# Changing a nanobody against a DUF6855 protein

The target was a DUF6855 domain-containing protein from an unclassified Phycicoccus.

Target sequence: MGAGTKDDPWTLRTPPGSGDYTMYRDDDTDPPQLVCQVGSTRLTYDARVIDDLHAWLREQGDWVPLGSADEQKPAKDGTVEAWARSEGNPLGGWYGLRKGYRGRVGMYLPPLLEELGLAEVEHQPRNNRMRAI

Starting nanobody, numbered sequentially rather than by an antibody scheme: QVQLQESGGGLVQAGGSLRLSCAVSGITGRIYVMYWYRQAPGKQRELVAIIFLGGTADYADSAKGRFTISRDNTKNTVYLQMDNLKPEDTAVYYCNAWSERGYYWGQGTQVTVSS

Predicted complex (target, then binder):
Amino acid sequence: MGAGTKDDPWTLRTPPGSGDYTMYRDDDTDPPQLVCQVGSTRLTYDARVIDDLHAWLREQGDWVPLGSADEQKPAKDGTVEAWARSEGNPLGGWYGLRKGYRGRVGMYLPPLLEELGLAEVEHQPRNNRMRAI
Amino acid sequence: QVQLQESGGGLVQAGGSLRLSCAVSGITGRIYVMYWYRQAPGKQRELVAIIFLGGTADYADSAKGRFTISRDNTKNTVYLQMDNLKPEDTAVYYCNAWSERGYYWGQGTQVTVSS
């Protein structure tokens, strides 16, 4: 059991269930951030991504593919990852991340929204989808 | 400004029950996770129970079967029903909220369980 804090982060699994990572909210930053640790890699997201993704999923009204996690290729249109990279999302391309940061929103945010009770997430080896609750 | 106000603490005999409440005011947006922690004298603060926005709850081993966390999202209030209390449950109990706007602590309420 984790509290989602820096000292007691949540342990989450990727949608396929093949990898563990940790996630916590950092309020010492302005704006607040979600900090995600995947092995030796530290990812940060603006904490508003929880609400922004949930609102976008509600607008879709159905199951949405998560999309490719391959950061070296374009995200497939109509996926969570494509939304996260698009300049049209509330924070702009790559969900407003600063230059030099890479976010795999379609990999690391769906399990958090599932844990919070905001979304349903599929857990197949590949081609997973999510939808808002 | 955000305030978390705990209530319901007090002195109770072993085997008794208490119900703690924590009302959150001054917050805009959703409260994703609400918590009860406790801290006994000379010990580190420990997580007792957690409840998510969707109603899923989890408990520390020491609380399972005796304590029940619940929340009322219309009142932004979290509760801890504590049954079959033991002297070991004596502590200051803190509520805590993880929201879209921040992570907030209450000031605590004393629970004292006499043998």

All structures and effects on binding here were computed, so they are best read as informed guesses rather than measurements.

## 1. Tyr32 and Glu100

With tyrosine 32 changed to histidine and glutamate 100 to valine, predicted affinity rose sharply. In CDR1, His32 kept the tyrosine's hydrogen bond to target Asp51 and its contact with Leu116, but gave up target Ile50 and Leu118. In CDR3, Glu100 had held a negative charge beside the negative Asp51, whereas Val100 rested against target Ala47 and Ile50. Replacing repulsion with hydrophobic contact plausibly helped, although neither change was tested alone. Both were carried forward.

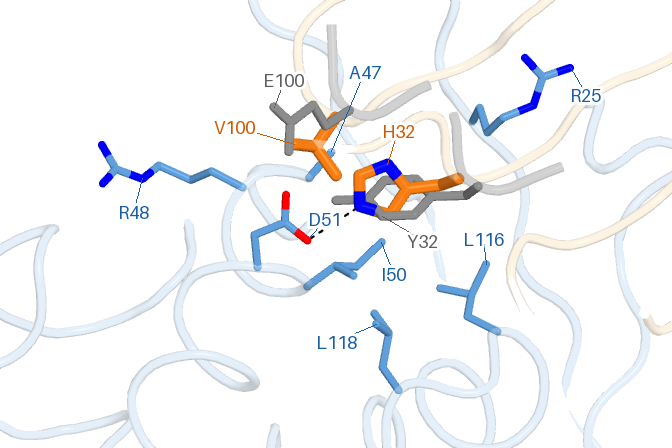
Tyrosine 32 to histidine and glutamate 100 to valine, with old side chains gray, new ones orange, and target residues including Ala47, Ile50 and Asp51 blue. These views use one predicted model apiece and draw its polar contacts as dashes; a bond that most other predictions lack is treated as absent in the text.

## 2. Leu53

The leucine 53 to isoleucine variant was predicted to bind better and became the running best. In CDR2, Leu53 had touched target Leu118, while Ile53 reached both Leu116 and Leu118, although binder His32 lost its contact with Leu116. Branching closer to the backbone may have fitted this pair of leucines more snugly.

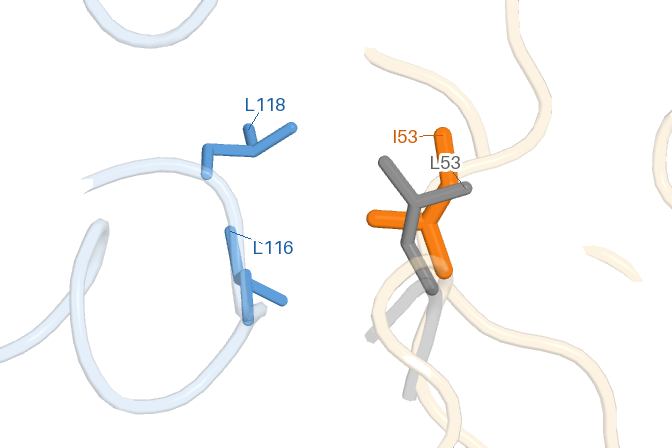
Leucine 53 to isoleucine, beside target Leu116 and Leu118.

## 3. His32 and Phe52

Once histidine 32 to alanine and phenylalanine 52 to asparagine were introduced, modelled binding became far weaker, and both were dropped. His32 had hydrogen-bonded to target Asp51, and Phe52 had lain against Met1, Trp10, Glu115 and Leu116. The variant could not be placed reliably on the target. Losing the bond, the aromatic ring or both may have been responsible.

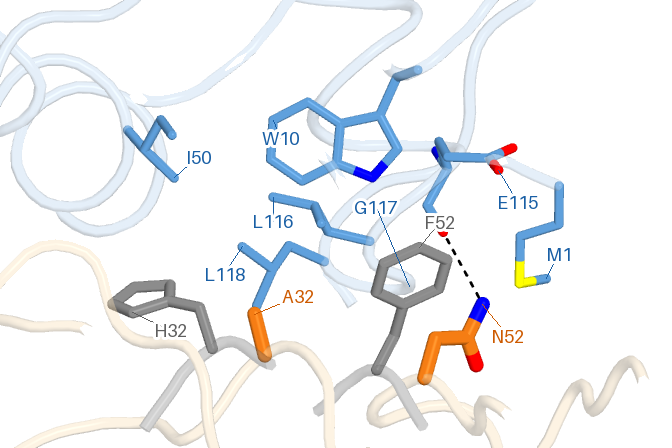
Histidine 32 to alanine and phenylalanine 52 to asparagine, with target Met1, Trp10, Glu115 and Leu116.

## 4. Thr56 and Arg101

With threonine 56 changed to proline and arginine 101 to histidine, expected affinity stayed about level. Thr56 had grazed target Met1 and Glu115, while Pro56 settled against Leu116 and Gly117. Either residue at binder position 101 only brushed target Pro32. The added contact brought no evident benefit, and the running best stood.

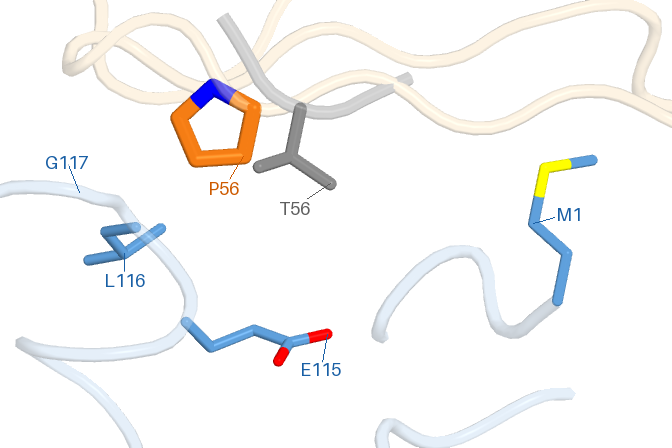
Threonine 56 to proline, near target Met1, Glu115, Leu116 and Gly117.

## 5. His32 and Asp58

Changing histidine 32 to tyrosine and aspartate 58 to serine was predicted to leave the nanobody less able to bind, so neither was kept. Tyr32 regained its hydrophobic contacts and still bonded to target Asp51. Asp58 had touched target Met1 and hydrogen-bonded to its backbone, but Ser58 found no lasting partner. Other contacts shifted too, with binder Tyr35 trading a hydrogen bond to target Arg25 for one to Trp10. The decline could not be assigned to either change.

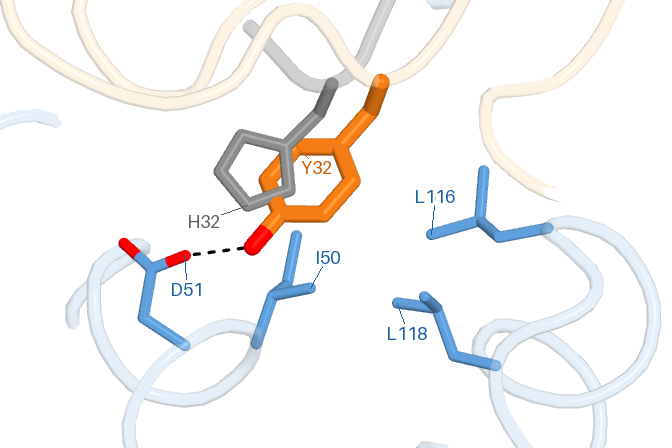
Histidine 32 to tyrosine, among target Ile50, Asp51, Leu116 and Leu118.

## 6. Phe52

Once phenylalanine 52 to tyrosine was introduced, computed binding became weaker, and phenylalanine stayed. Tyr52 hydrogen-bonded to target Trp10 and still touched Glu115 and Leu116, but no longer packed against Met1 or Trp10. In these surroundings, accommodating the hydroxyl may have cost more in ring contact than the bond returned.

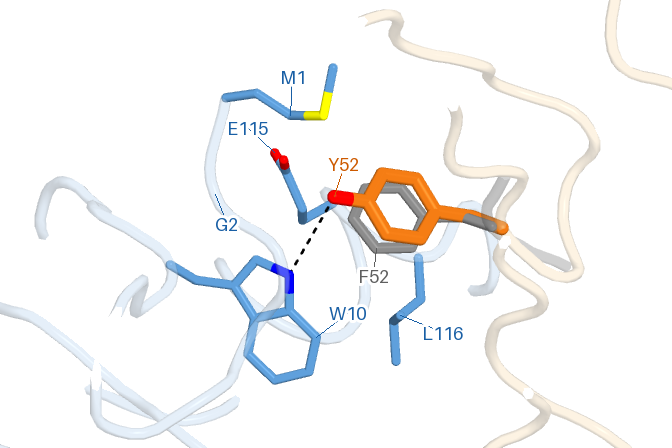
Phenylalanine 52 to tyrosine, with target Met1, Trp10, Glu115 and Leu116.

## 7. Val33 and Asn96

With valine 33 changed to alanine and asparagine 96 to arginine, predicted affinity fell steeply, and the pair was discarded. Val33 had rested on target Trp10, and Asn96 had just reached Arg25. No trustworthy bound arrangement emerged. A long, positive side chain near Arg25 could have been unfavorable, as could the smaller surface offered to Trp10.

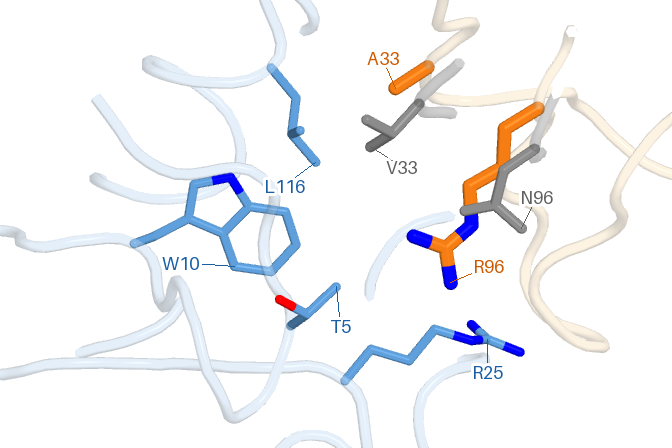
Valine 33 to alanine and asparagine 96 to arginine, near target Trp10 and Arg25.

## 8. His32 and Gly54

The variant carrying histidine 32 to arginine and glycine 54 to arginine was expected to bind far less well and was set aside. His32 had bonded to target Asp51, and Gly54 had made a backbone-to-backbone hydrogen bond with Leu116. The new complex was too uncertain to interpret. Although arginine can pair with aspartate, its bulk may have crowded either site.

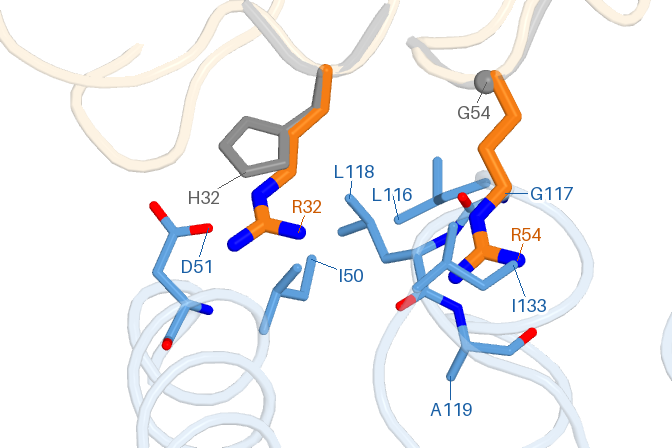
Histidine 32 to arginine and glycine 54 to arginine, laid onto the earlier design's pose near target Asp51, Leu116 and Gly117.

## 9. Ile50 and Tyr103

Once isoleucine 50 to tyrosine and tyrosine 103 to leucine were introduced, the nanobody became a tighter predicted binder and the new running best. Binder Ile50 had touched only target Ala3, whereas Tyr50 lay along Met1, Gly2 and Ala3 and hydrogen-bonded to the Gly2 backbone. Leu103 kept the tyrosine's packing against target Arg25 and Asp27, without its hydrogen bond to Arg25.

Elsewhere in the binder, Thr56 gained contact with target Met1, while Val33 left Trp10 and Leu47 left Ala3. A fuller grip on the target's N-terminus was a plausible explanation, but the two changes were not separated.

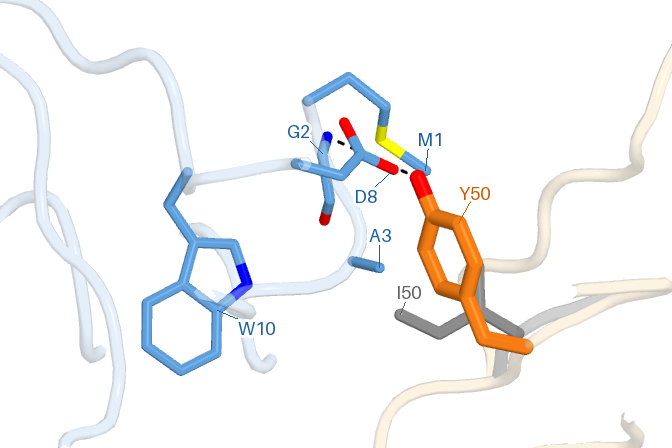
Isoleucine 50 to tyrosine, alongside target Met1, Gly2 and Ala3.

## 10. Tyr35 and Asp58

With tyrosine 35 changed to arginine and aspartate 58 to threonine, computed affinity dropped greatly, and neither was retained. Tyr35 had touched and hydrogen-bonded to both target Ala3 and Arg25, while Asp58 had touched Met1. The variant's placement was unreliable. Arg35 might have broken that bridge and repelled Arg25, though Thr58 could also have contributed.

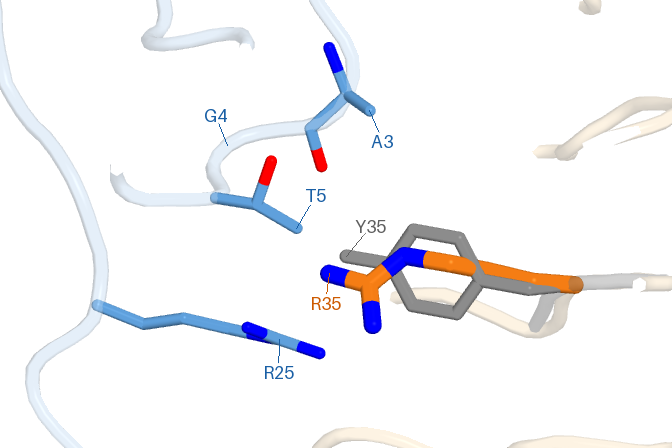
Tyrosine 35 to arginine, laid onto the earlier design's pose beside target Ala3 and Arg25.

## 11. Phe52

Phenylalanine 52 to tyrosine, now made alongside binder Tyr50, was predicted to leave binding about the same and was not adopted. This time Tyr52 kept all the phenylalanine's packing and added hydrogen bonds to target Trp10, Glu115 and the Gly2 backbone. Those bonds perhaps only repaid the cost of taking a hydroxyl out of water. The contrast with design 6 suggested that a change's effect depended on its neighbors.

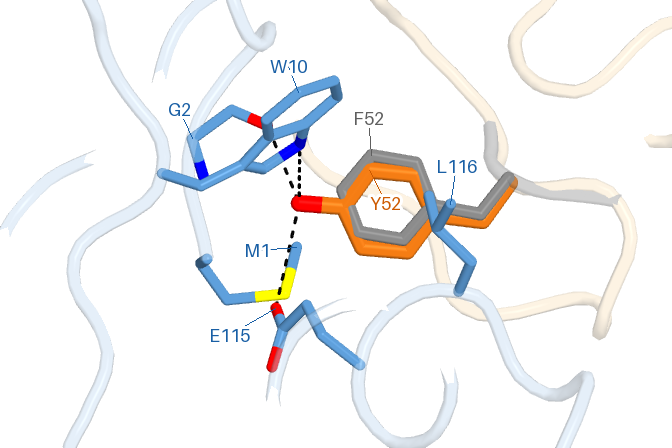
Phenylalanine 52 to tyrosine, among target Met1, Gly2, Trp10, Glu115 and Leu116.

## 12. Arg30

Once arginine 30 to leucine was introduced, modelled binding became neither appreciably tighter nor weaker, and arginine remained. Arg30 had formed a salt bridge with target Asp51 and a hydrogen bond with His54. Leu30 merely skimmed those residues and Leu118, and binder Ile53 lost contact with Leu116. The contacts did not explain why these losses were tolerated.

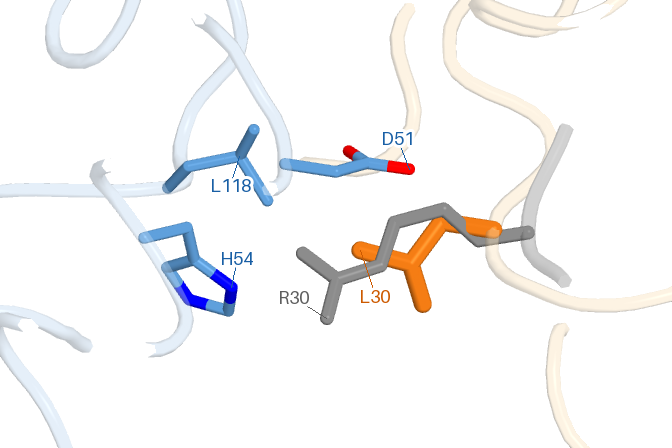
Arginine 30 to leucine, near target Asp51, His54 and Leu118.

## 13. Gly54

With glycine 54 changed to leucine, expected affinity fell sharply, so glycine was kept. Its backbone had bonded to that of target Leu116, and the variant had no dependable bound position. This single change suggested that the close approach needed glycine's small size or its unusual backbone freedom.

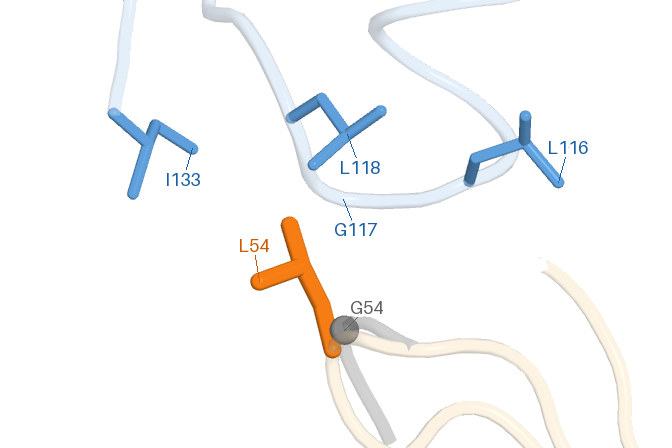
Glycine 54 to leucine, laid onto the earlier design's pose by target Leu116, Gly117, Leu118 and Ile133.

## 14. Phe52 and Gly54

Changing phenylalanine 52 to serine and glycine 54 to asparagine was predicted to leave the nanobody far less able to bind, and the running best stood. Ser52 retained only target Leu116 among the ring's partners. Asn54 touched target Gly117 but lacked the backbone bond to Leu116. Binder Arg30 also came near the like-charged target Arg58. Either change could have caused the decline.

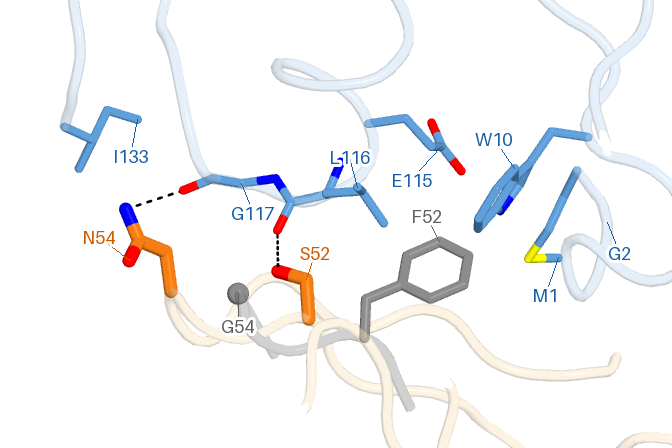
Phenylalanine 52 to serine and glycine 54 to asparagine, with target Trp10, Glu115, Leu116 and Gly117.

## 15. Trp98

Once tryptophan 98 to arginine was introduced, predicted binding became much weaker, and the change was dropped. Trp98 in CDR3 had nestled among target Trp10, Arg25, Leu34 and Ile50. The variant yielded no credible complex. Arginine probably could not replace the broad ring in this largely hydrophobic site, and it may have repelled Arg25.

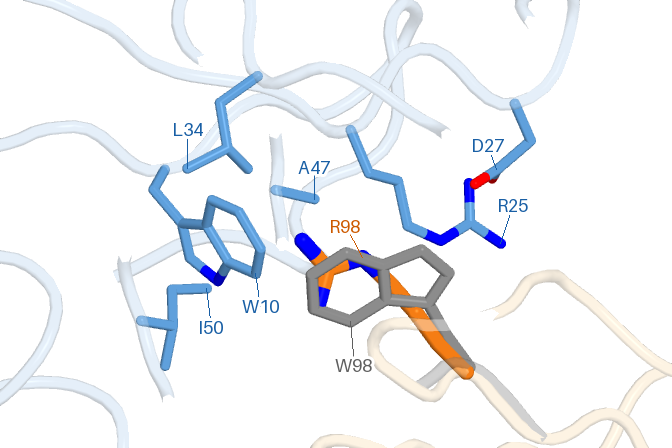
Tryptophan 98 to arginine, laid onto the earlier design's pose among target Trp10, Arg25, Leu34 and Ile50.

## 16. Ala57

With alanine 57 changed to histidine, computed affinity hardly moved, and alanine stayed. Both side chains only grazed target Met1, although binder Phe52 lost its contact with that residue in the variant. Position 57 seemed too peripheral to matter much.

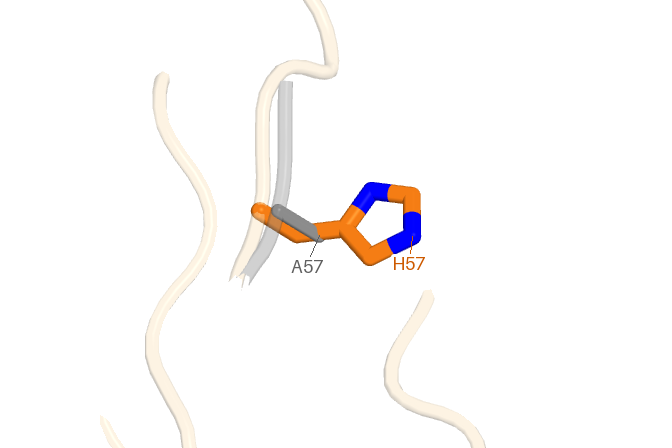
Alanine 57 to histidine, with no target residue close enough to be drawn.

## The final design and what the target wanted

Design 9 was the best overall, with a confidently modelled interface and far better predicted binding than the start. It carried tyrosine 32 to histidine, isoleucine 50 to tyrosine, leucine 53 to isoleucine, glutamate 100 to valine and tyrosine 103 to leucine.

Final sequence: QVQLQESGGGLVQAGGSLRLSCAVSGITGRIHVMYWYRQAPGKQRELVAYIFIGGTADYADSAKGRFTISRDNTKNTVYLQMDNLKPEDTAVYYCNAWSVRGLYWGQGTQVTVSS

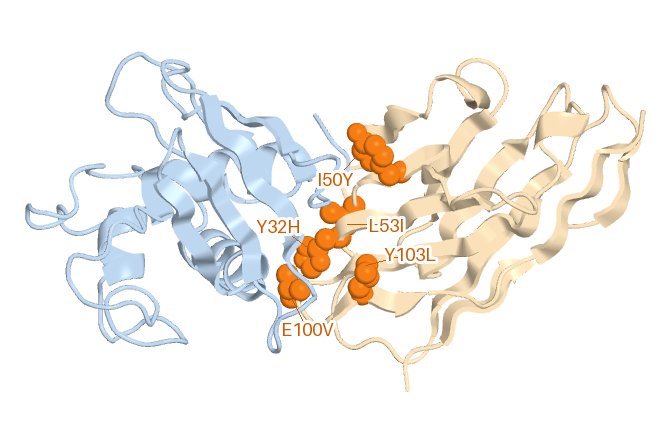
The final complex, with the target pale blue, the binder pale orange and side chains that differ from the start as orange spheres.

The predictions favored a binder with aromatic Phe52 and Trp98 against target Trp10, a branched hydrophobic Ile53 on target Leu116 and Leu118, and Gly54 to let the backbones meet. On the less direct evidence of paired changes, they also favored His32 bonding to target Asp51, an uncharged Val100 near that same acid, Tyr35 and Tyr50 holding the target's N-terminus with Asp58 alongside, and Leu103 against target Arg25 and Asp27.

Binder positions 30, 56, 57 and 101 tolerated the changes tried, and extra hydrogen bonds at position 52 brought no predicted gain. The predictions argued against adding a side chain at 54 or putting arginine at 98 and, more tentatively, against a small polar residue at 52, a negative charge beside target Asp51 or a positive charge near target Arg25.